# Mutational analysis of a minibinder against a winged helix-turn-helix regulator

The target was a winged helix-turn-helix transcriptional regulator from Actinomycetes.

Target sequence: MNDENPQLAPYAAVSLIFSALSNPARSAIVHRLTESPCYVGELVEHLELSQPLVSQHLKVLRQANLVQAVRHGRQSRYQLMDEHVTHLFLDALHHTHEHAAQDREEELHDDDSVES

Starting minibinder sequence: SELEKMAALFEIFYAMFERLVELAEKYEDPELQELAEELADAMADITIFVNRLAVEVELGGREVSEDDVERFEKYARKFLKKVIKLIEELEKQ

In silico complex, binder last:
């Protein structure tokens, strides 16, 4: 058995969460589910991906405890595991938008001083 | 390293998965769709395994063991059996 780094061990679980989110399709699924629970077909239409691809992503997200499936008749409806996932994802998304807005403001000021 | 070899195989498997699902969709055949979902389930198992192993190795607490290789090979064989079955069904089209 290899020696585990005790300074890093507490972060294994959260690292798996970010590994699961490090795919654009899985991020898009999570984003859509922040709005409302969805059947697979609704995600297929939203993402414009085939159903087997969406199913593969959903299984990865489910195993990472980011989403859960709730049976409704013969179909499963997917939703985020809890509000922590909602806040985590939306905070990350808002952060990227805030940086883009700040970059745009800095770009405008640089354009006004075209002296080179 | 063994993890780099697994990552390379993972990318190949994922490309095969995407391509085969795309081909299966063209025929609107329920048997092809069921086989494609089975392939997706097997691909997800490989994805979950590789993600978990990569985190454990990066923690520095372990290296890829012979048991890890055997587990990956078991997942890979399951995936490849489903690839073959889907291809056989596609050939009937």
């Amino acid at each position: 058995m290899n020696d585990e780094n005790p300074q890093l061990a507490p972060y294994a679980a959260v690292s798996l969460i970010f590994s699961a989110l490090s795919n654009p399709a899985r991020s898009a699924i999570v984003h859509r589910l922040t709005e409302s629970p969805c059947y697979v077909g609704e995600l297929v239409e939203h993402l414009e991906l085939s159903q087997p691809l969406v199913s593969q992503h959903l299984k990865v997200l489910r195993q990472a405890n980011l989403v859960q499936a709730v049976r409704h008749g013969r179909q499963s409806r997917y939703q985020l595991m809890d509000e922590h996932v909602t806040h985590l994802f939306l905070d990350a998304l808002h952060h990227t938008h805030e940086h883009a807005a700040q970059d745009r403001e800095e770009e405008l000021h640089d354009d006004d001083s075209v002296e080179s | 390293s063994e993890l780099e070899k697994m990552a390379a195989l993972f990318e190949i498997f994922y490309a095969m998965f995407e391509r085969l699902v795309e081909l299966a969709e063209k025929y609107e055949d329920p048997e092809l769709q069921e086989l494609a979902e089975e392939l997706a389930d097997a691909m997800a198992d490989i994805t979950i395994f590789v993600n978990r192993l990569a985190v454990e190795v990066e923690l520095g607490g372990r290296e890829v063991s012979e048991d890890d290789v055997e587990r990956f090979e078991k997942y890979a064989r399951k995936f490849l059996k489903k690839v073959i079955k889907l291809i056989e069904e596609l050939e009937k089209q």

All structures and binding effects described here were inferred by computation, not observed in experiments.

## 1. A36->I, A44->P and E63->I

With A36->I, A44->P and E63->I adopted, the binder was predicted to hold the target far more loosely than the starting design, which remained the baseline. In the binder's second helix, A36 had rested against target P52, and A44 against target Q56 and K59, while loop residue E63 had no stable partner. The mutant could not be placed reliably on the target. Proline disrupts a helix's backbone hydrogen bonds and was a plausible cause, although its effect was not isolated.

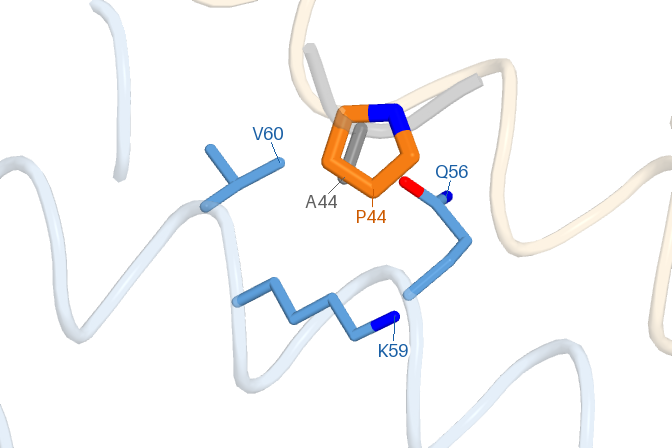
A44->P near target Q56, K59 and V60, with the old side chain in gray, the new one in orange and target residues in blue. The close-ups each come from a single predicted structure, whose polar contacts are dashed; the description keeps to bonds found in a majority of the models.

## 2. N51->H

The next mutant carried N51->H; its predicted binding was enhanced, and it became the baseline. N51, in the second helix, had only grazed target L16 and S19, whereas histidine settled against S19. Binder A40 also gained contact with target Q56, and binder L59 with target E4. The larger, still polar ring may have bridged a gap that asparagine left open.

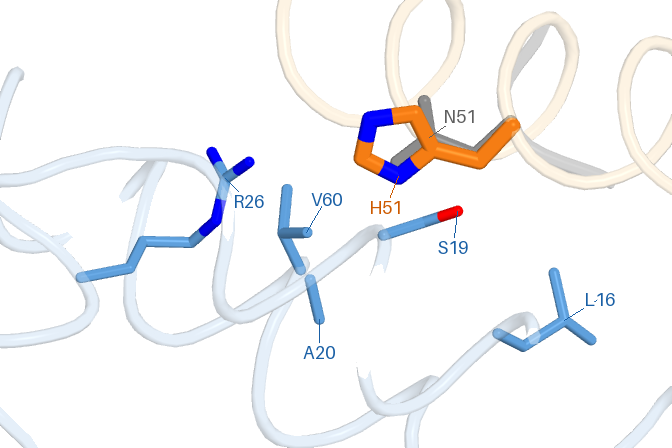
N51->H with target L16, S19, A20, R26 and V60.

## 3. Y14->R, A40->H and L59->V

Together, Y14->R, A40->H and L59->V were expected to weaken binding greatly and were discarded. Y14, in the first helix, had hydrogen-bonded to target Q56 and H57. In the second helix, A40 had lain against target P52 and Q56, while L59 had touched target E4 and L8 and formed a backbone hydrogen bond with N5. No dependable complex emerged, so the loss could not be apportioned among the three sites.

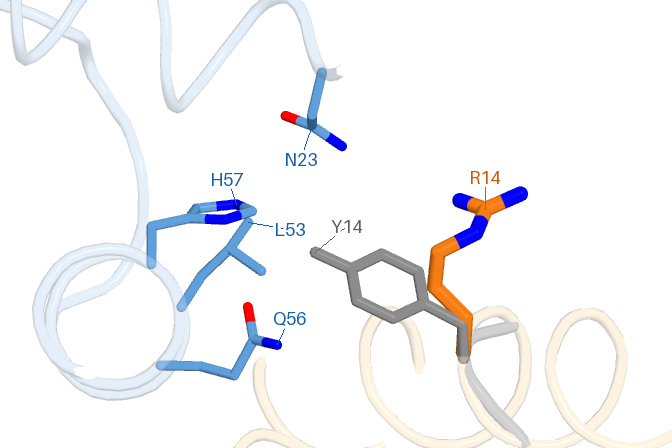
Y14->R, laid onto the baseline pose, near target L53, Q56 and H57.

## 4. V55->A

The V55->A mutant's modelled engagement with the target faded, and valine was retained. From late in the second helix, V55 had spanned target A12, S15 and L16, but alanine reached only L16. Binder Y14 lost its hydrogen bond to target Q56 and binder L59 its contact with target E4, although binder R52 gained a hydrogen bond to target Q63. A single methyl group seemed too small to cover this largely nonpolar patch.

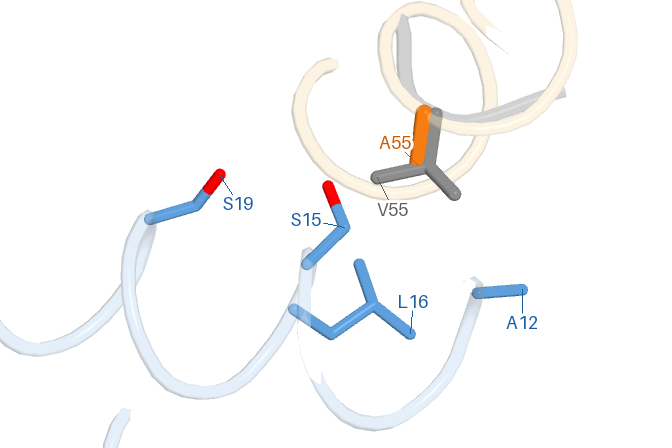
V55->A facing target A12, S15, L16 and S19.

## 5. I48->F

On this prediction, I48->F would make binding weaker, so the baseline stood. Isoleucine, in the second helix, had fitted against target K59, V60 and Q63. Phenylalanine kept only Q63, and a new hydrogen bond from binder D45 to that residue did not make up the difference. The flat ring probably matched this surface less well than a compact, branched chain.

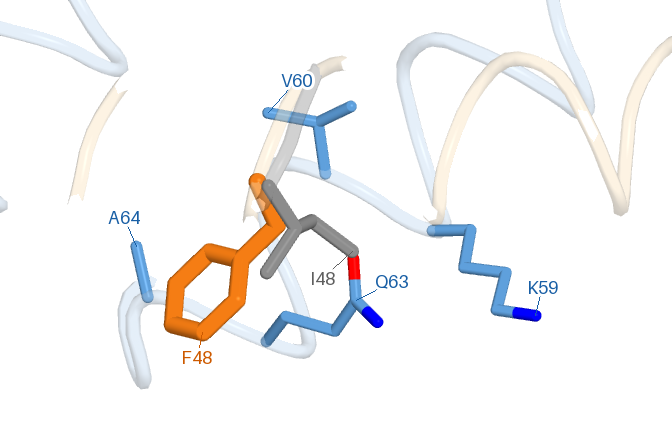
I48->F with target K59, V60, Q63 and A64.

## 6. I48->M

For target binding, I48->M was computed to be strongly unfavorable and was rejected. Methionine held target V60 and Q63 but lost K59. Binder Y14 also gave up its hydrogen bond to target Q56, and binder L59 its contact with target E4. Methionine thus kept more local contacts than phenylalanine yet fared worse, perhaps because of these distant losses. Both mutants suggested that hydrophobicity alone could not replace isoleucine's shape.

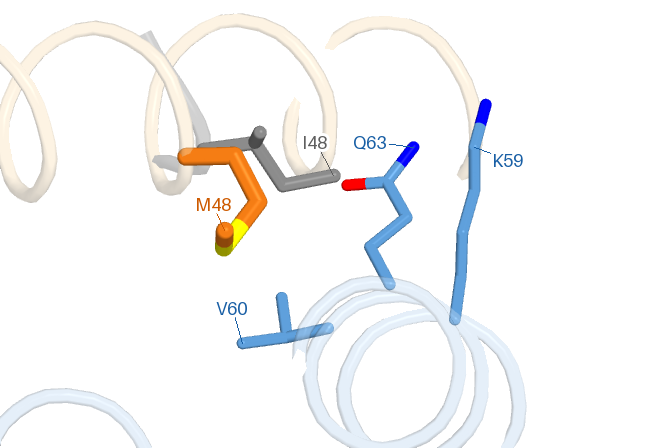
I48->M beside target K59, V60 and Q63.

## 7. A44->R

Once A44->R was introduced, the binder was predicted to bind far more loosely, and alanine stayed. Its methyl group had been tucked against target Q56 and K59, whereas the mutant had no well-defined bound position. Arginine probably crowded this close approach and brought a positive charge beside the target's lysine.

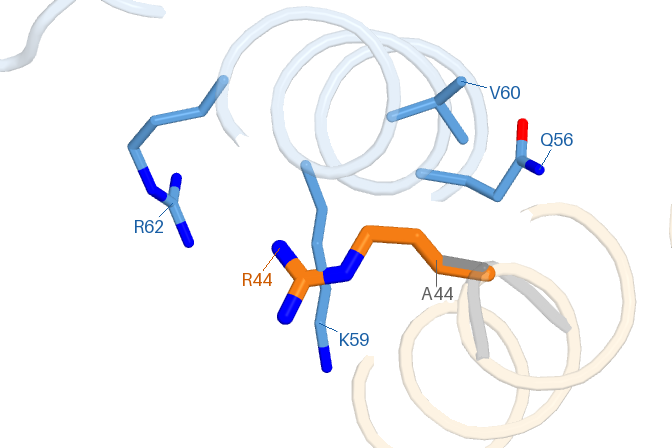
A44->R, superimposed on the baseline pose, near target Q56, K59, V60 and R62.

## 8. Q33->F

In mutant Q33->F, computed binding was roughly preserved, and the baseline was unchanged. Q33, early in the second helix, had made no lasting contact, while phenylalanine leaned on target Q51. However, binder E37 lost its hydrogen bond to that same glutamine, and binder L59 parted from target E4. The gain and losses may have cancelled.

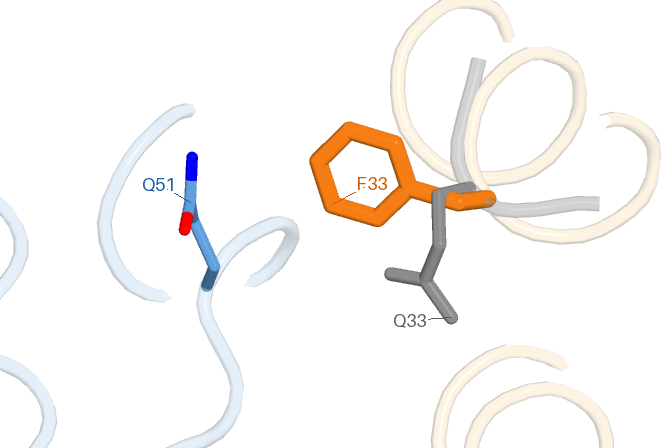
Q33->F next to target Q51.

## 9. E63->R

E63->R was expected to leave binding essentially as it was and was not taken up. The loop glutamate had only brushed target N2, and arginine found no steady partner. Binder L59 exchanged target E4 for A12. The charge reversal apparently lay too far toward the edge of the interface to matter much.

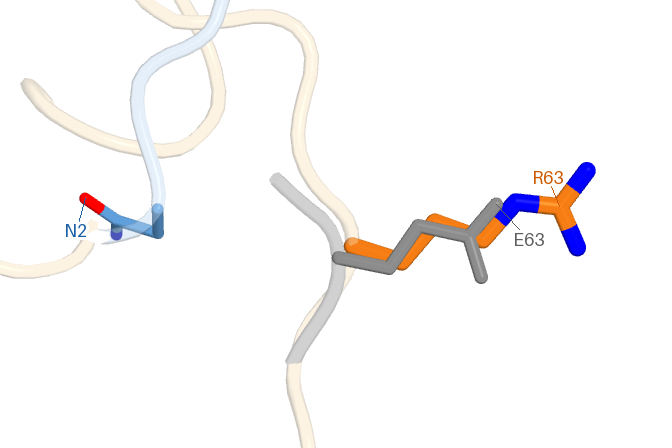
E63->R near target N2.

## 10. F17->R, L59->I and R62->H

With F17->R, L59->I and R62->H, predicted engagement fell sharply, and all three were dropped. F17, in the first helix, had covered target L53 and Q56. Binder L59 had met target E4, N5 and L8, and loop residue R62 had scarcely reached target N2. No convincing bound arrangement was found. Placing a charge against the target's leucine was a likely liability, but the other mutations could have contributed.

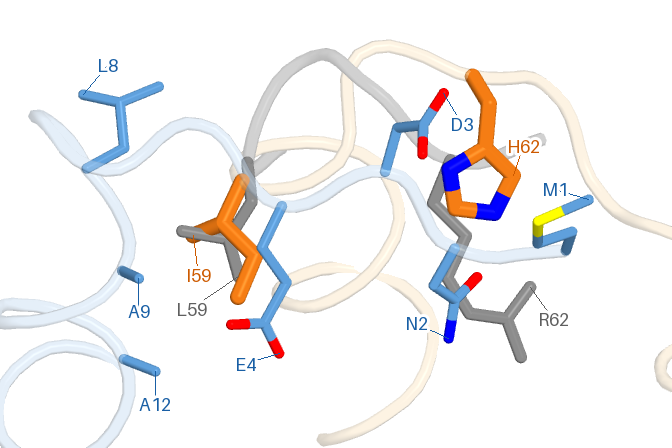
L59->I and R62->H near target residues including N2, E4, L8 and A12.

## 11. D45->Q, V55->I and E58->M

According to the prediction, D45->Q, V55->I and E58->M would make binding weaker, so none of these second-helix mutations was kept. Neutral glutamine removed the salt bridge to target K59. Isoleucine retained valine's partners, target A12, S15 and L16, and methionine, like glutamate, merely skimmed target L8. Binder Y14 and A44 also lost their interactions with target Q56, as did binder I48 with target V60. Either the missing charge pair or the added bulk at binder position 55 might have shifted the fit.

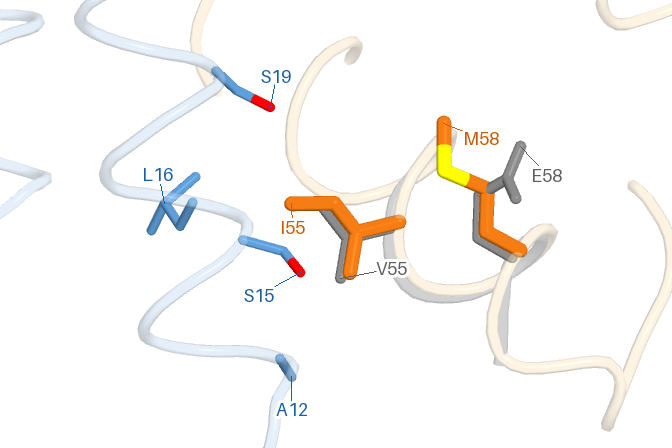
V55->I and E58->M with target A12, S15, L16 and S19.

## 12. E25->H, E37->Y and M43->H

The combination of E25->H, E37->Y and M43->H was modelled as highly unfavorable for binding and was set aside. In the first helix, H25 lost glutamate's contact with target S50. In the second, Y37 kept the hydrogen bond to target Q51 and lay along Q51, P52 and S55, but no longer bonded to S55. Binder H43 replaced methionine's packing against target Q56 with a hydrogen bond, while binder Y14 lost its own bond there. Binder L59 traded target E4 for A12. Histidine may have competed with tyrosine for target Q56, though no single mutant tested this.

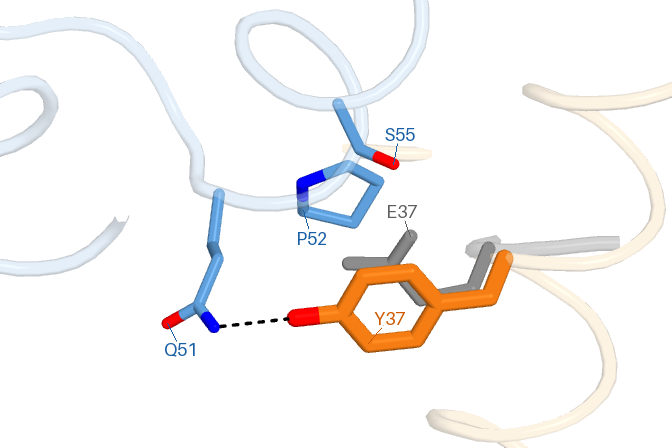
E37->Y facing target Q51, P52 and S55.

## 13. A40->V, D41->A and R62->E

After A40->V, D41->A and R62->E were made, the binder's predicted grip was far looser, and the baseline stood. A40 had sat against target P52 and Q56, its neighbor D41 had formed a salt bridge with target K59, and binder R62 had been peripheral. The mutant's placement was too uncertain for contacts to be read. Crowding by valine and loss of the charge pair were both credible explanations.

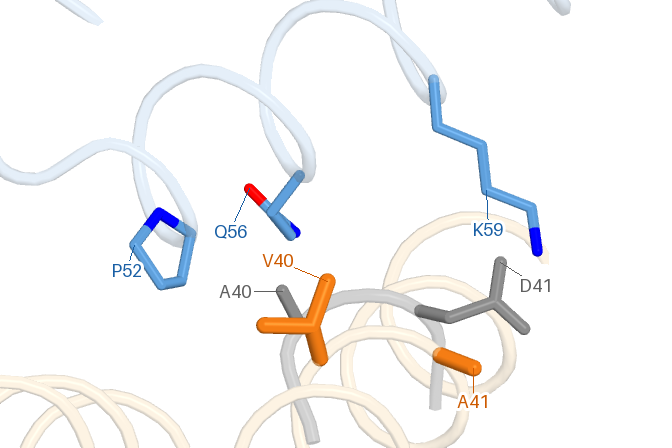
A40->V and D41->A with target P52, Q56 and K59.

## 14. A40->R

This mutant carried A40->R alone; computed binding was greatly diminished, and it was discarded. Alanine's contacts with target P52 and Q56 gave way to a complex with no reliable geometry. Histidine and valine at this position had accompanied similar losses, so the site appeared to have room only for a small side chain.

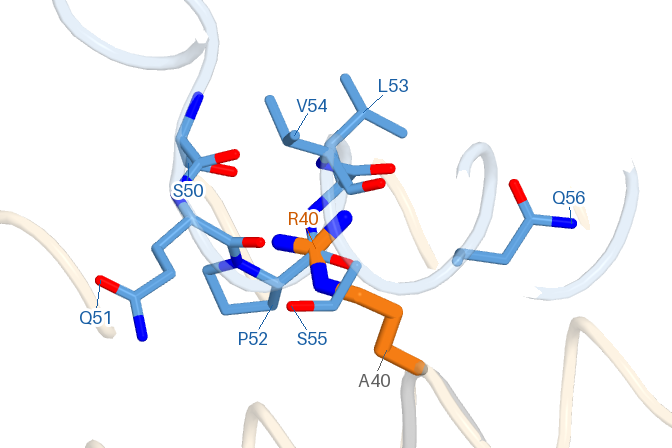
A40->R, laid onto the baseline pose, beside the target segment from S50 to Q56.

## 15. R62->Y

R62->Y was expected to leave binding about the same and was not carried forward. Tyrosine, like arginine, made only glancing contact with target N2. Neither a positive charge nor an aromatic ring seemed to offer much from this loop position.

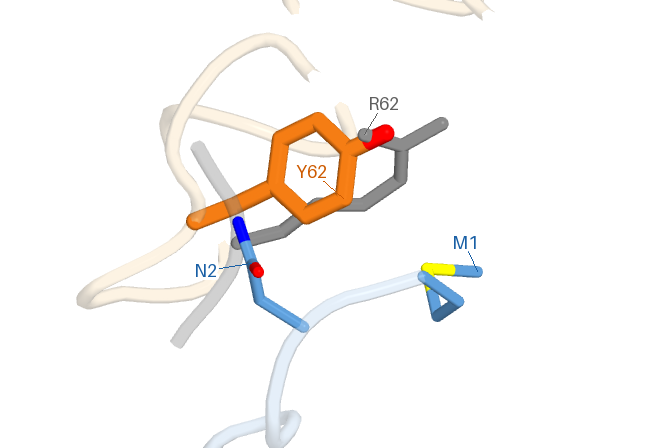
R62->Y near target M1 and N2.

## 16. R62->G

The R62->G mutant's predicted engagement intensified, and the mutation joined N51->H in the baseline. Glycine gave up the marginal approach to target N2 and had no stable contact. Binder L59 gained target A9, while binder V55 lost target S15. These contacts did not explain the improvement, although glycine's backbone freedom may have let the loop settle more comfortably.

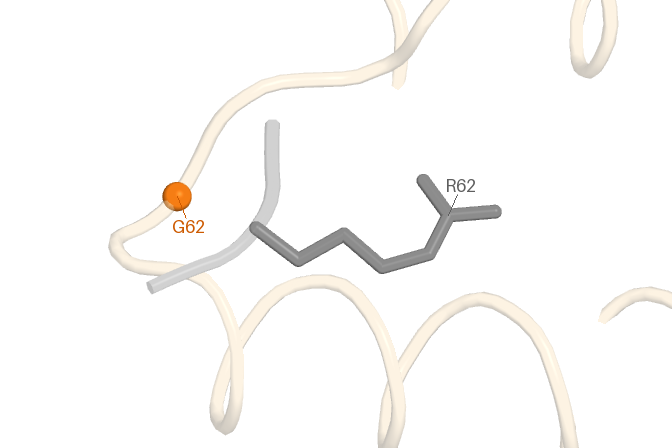
R62->G, with the old binder laid onto the new pose and no target residue close enough to be drawn.

## 17. E63->R

On the new baseline, the prediction was that E63->R would make binding little different, and glutamate stayed. Neither side chain held a target residue, and binder A40 lost its contact with target Q56 at no evident cost. The charge at this loop position again seemed unimportant.

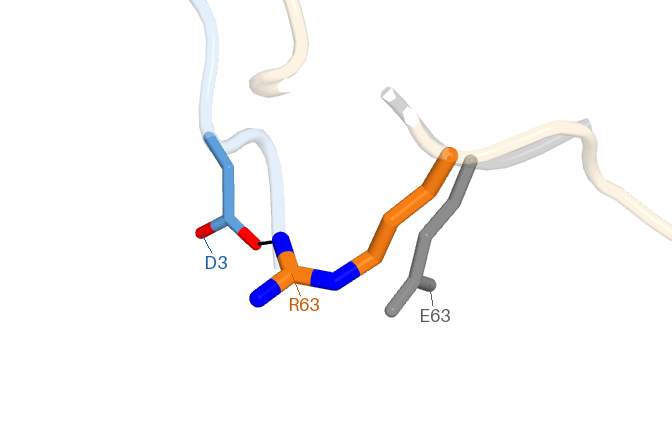
E63->R near target D3.

## 18. T47->E

T47->E was computed to have no appreciable effect on binding and was not retained. From the second helix, glutamate preserved threonine's hydrogen bond to target Q56 and contact with V60, and added a salt bridge to target R26. The cost of stripping water from the charged groups and ordering a longer side chain may have offset that attraction.

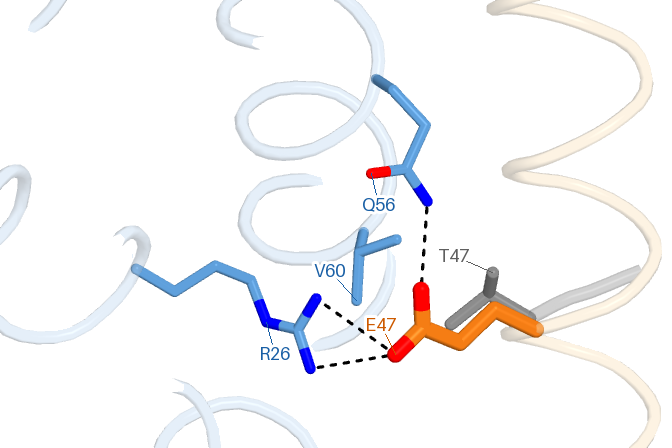
T47->E with target R26, Q56 and V60.

## 19. Q33->F, E37->M and E63->R

With Q33->F, E37->M and E63->R adopted, the binder was predicted to bind more tightly, and this mutant became the baseline. F33 again reached target Q51, which glutamine had not. M37 exchanged glutamate's hydrogen bonds to target Q51 and S55 for packing across Q51, P52 and S55. Binder position 63 remained unengaged, and binder A40 lost target Q56. Q33->F and E63->R had each been neutral alone, which pointed to methionine or its pairing with phenylalanine, but E37->M was never tested separately.

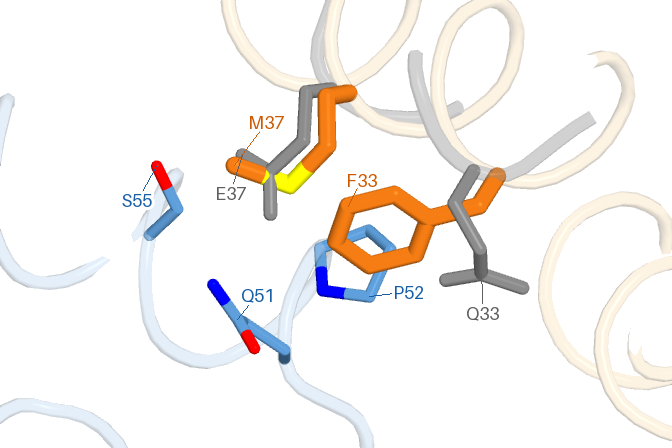
E37->M and Q33->F facing target Q51, P52 and S55.

## The final design and the target's preferences

The best design combined Q33->F, E37->M, N51->H, R62->G and E63->R. It was predicted to bind far better than the starting design, through a confidently modelled interface.

Final sequence: SELEKMAALFEIFYAMFERLVELAEKYEDPELFELAMELADAMADITIFVHRLAVEVELGGGRVSEDDVERFEKYARKFLKKVIKLIEELEKQ

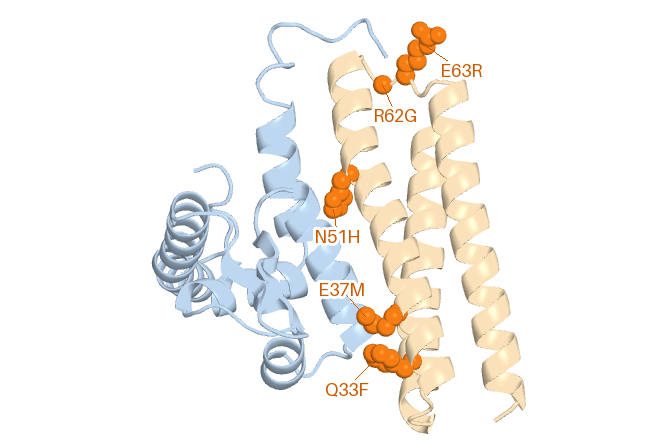
The whole final complex, with the target in pale blue, the binder in pale orange and side chains that differ from the start as orange spheres.

The predictions favored a binder whose second helix lay closely along the target helix from Q51 to Q63. At the center, this meant small alanines at binder positions 40 and 44, a branched isoleucine at 48, and probably the acidic D41 and D45 paired with target K59. From the first helix, aromatic F17 covered target L53 and Y14 hydrogen-bonded to target Q56 and H57. Neither was mutated alone, but every mutant that lost the tyrosine's bond to Q56 had weaker predicted binding.

Toward the ends of the interface, the predictions favored nonpolar F33 and M37 together around target Q51, histidine at binder position 51 against target S19, and valine at 55 against target A12, S15 and L16. Binder L59 supplied hydrophobic contact with the target's N-terminal loop, and glycine suited binder position 62. Threonine and glutamate served about equally at binder position 47, despite the latter's extra salt bridge. The predictions argued against bulk at binder positions 40 and 44, reshaping I48 and shrinking V55. Less directly, they also argued against proline within the contact helix, arginine in place of Y14 or F17, and removal of the acids facing target K59.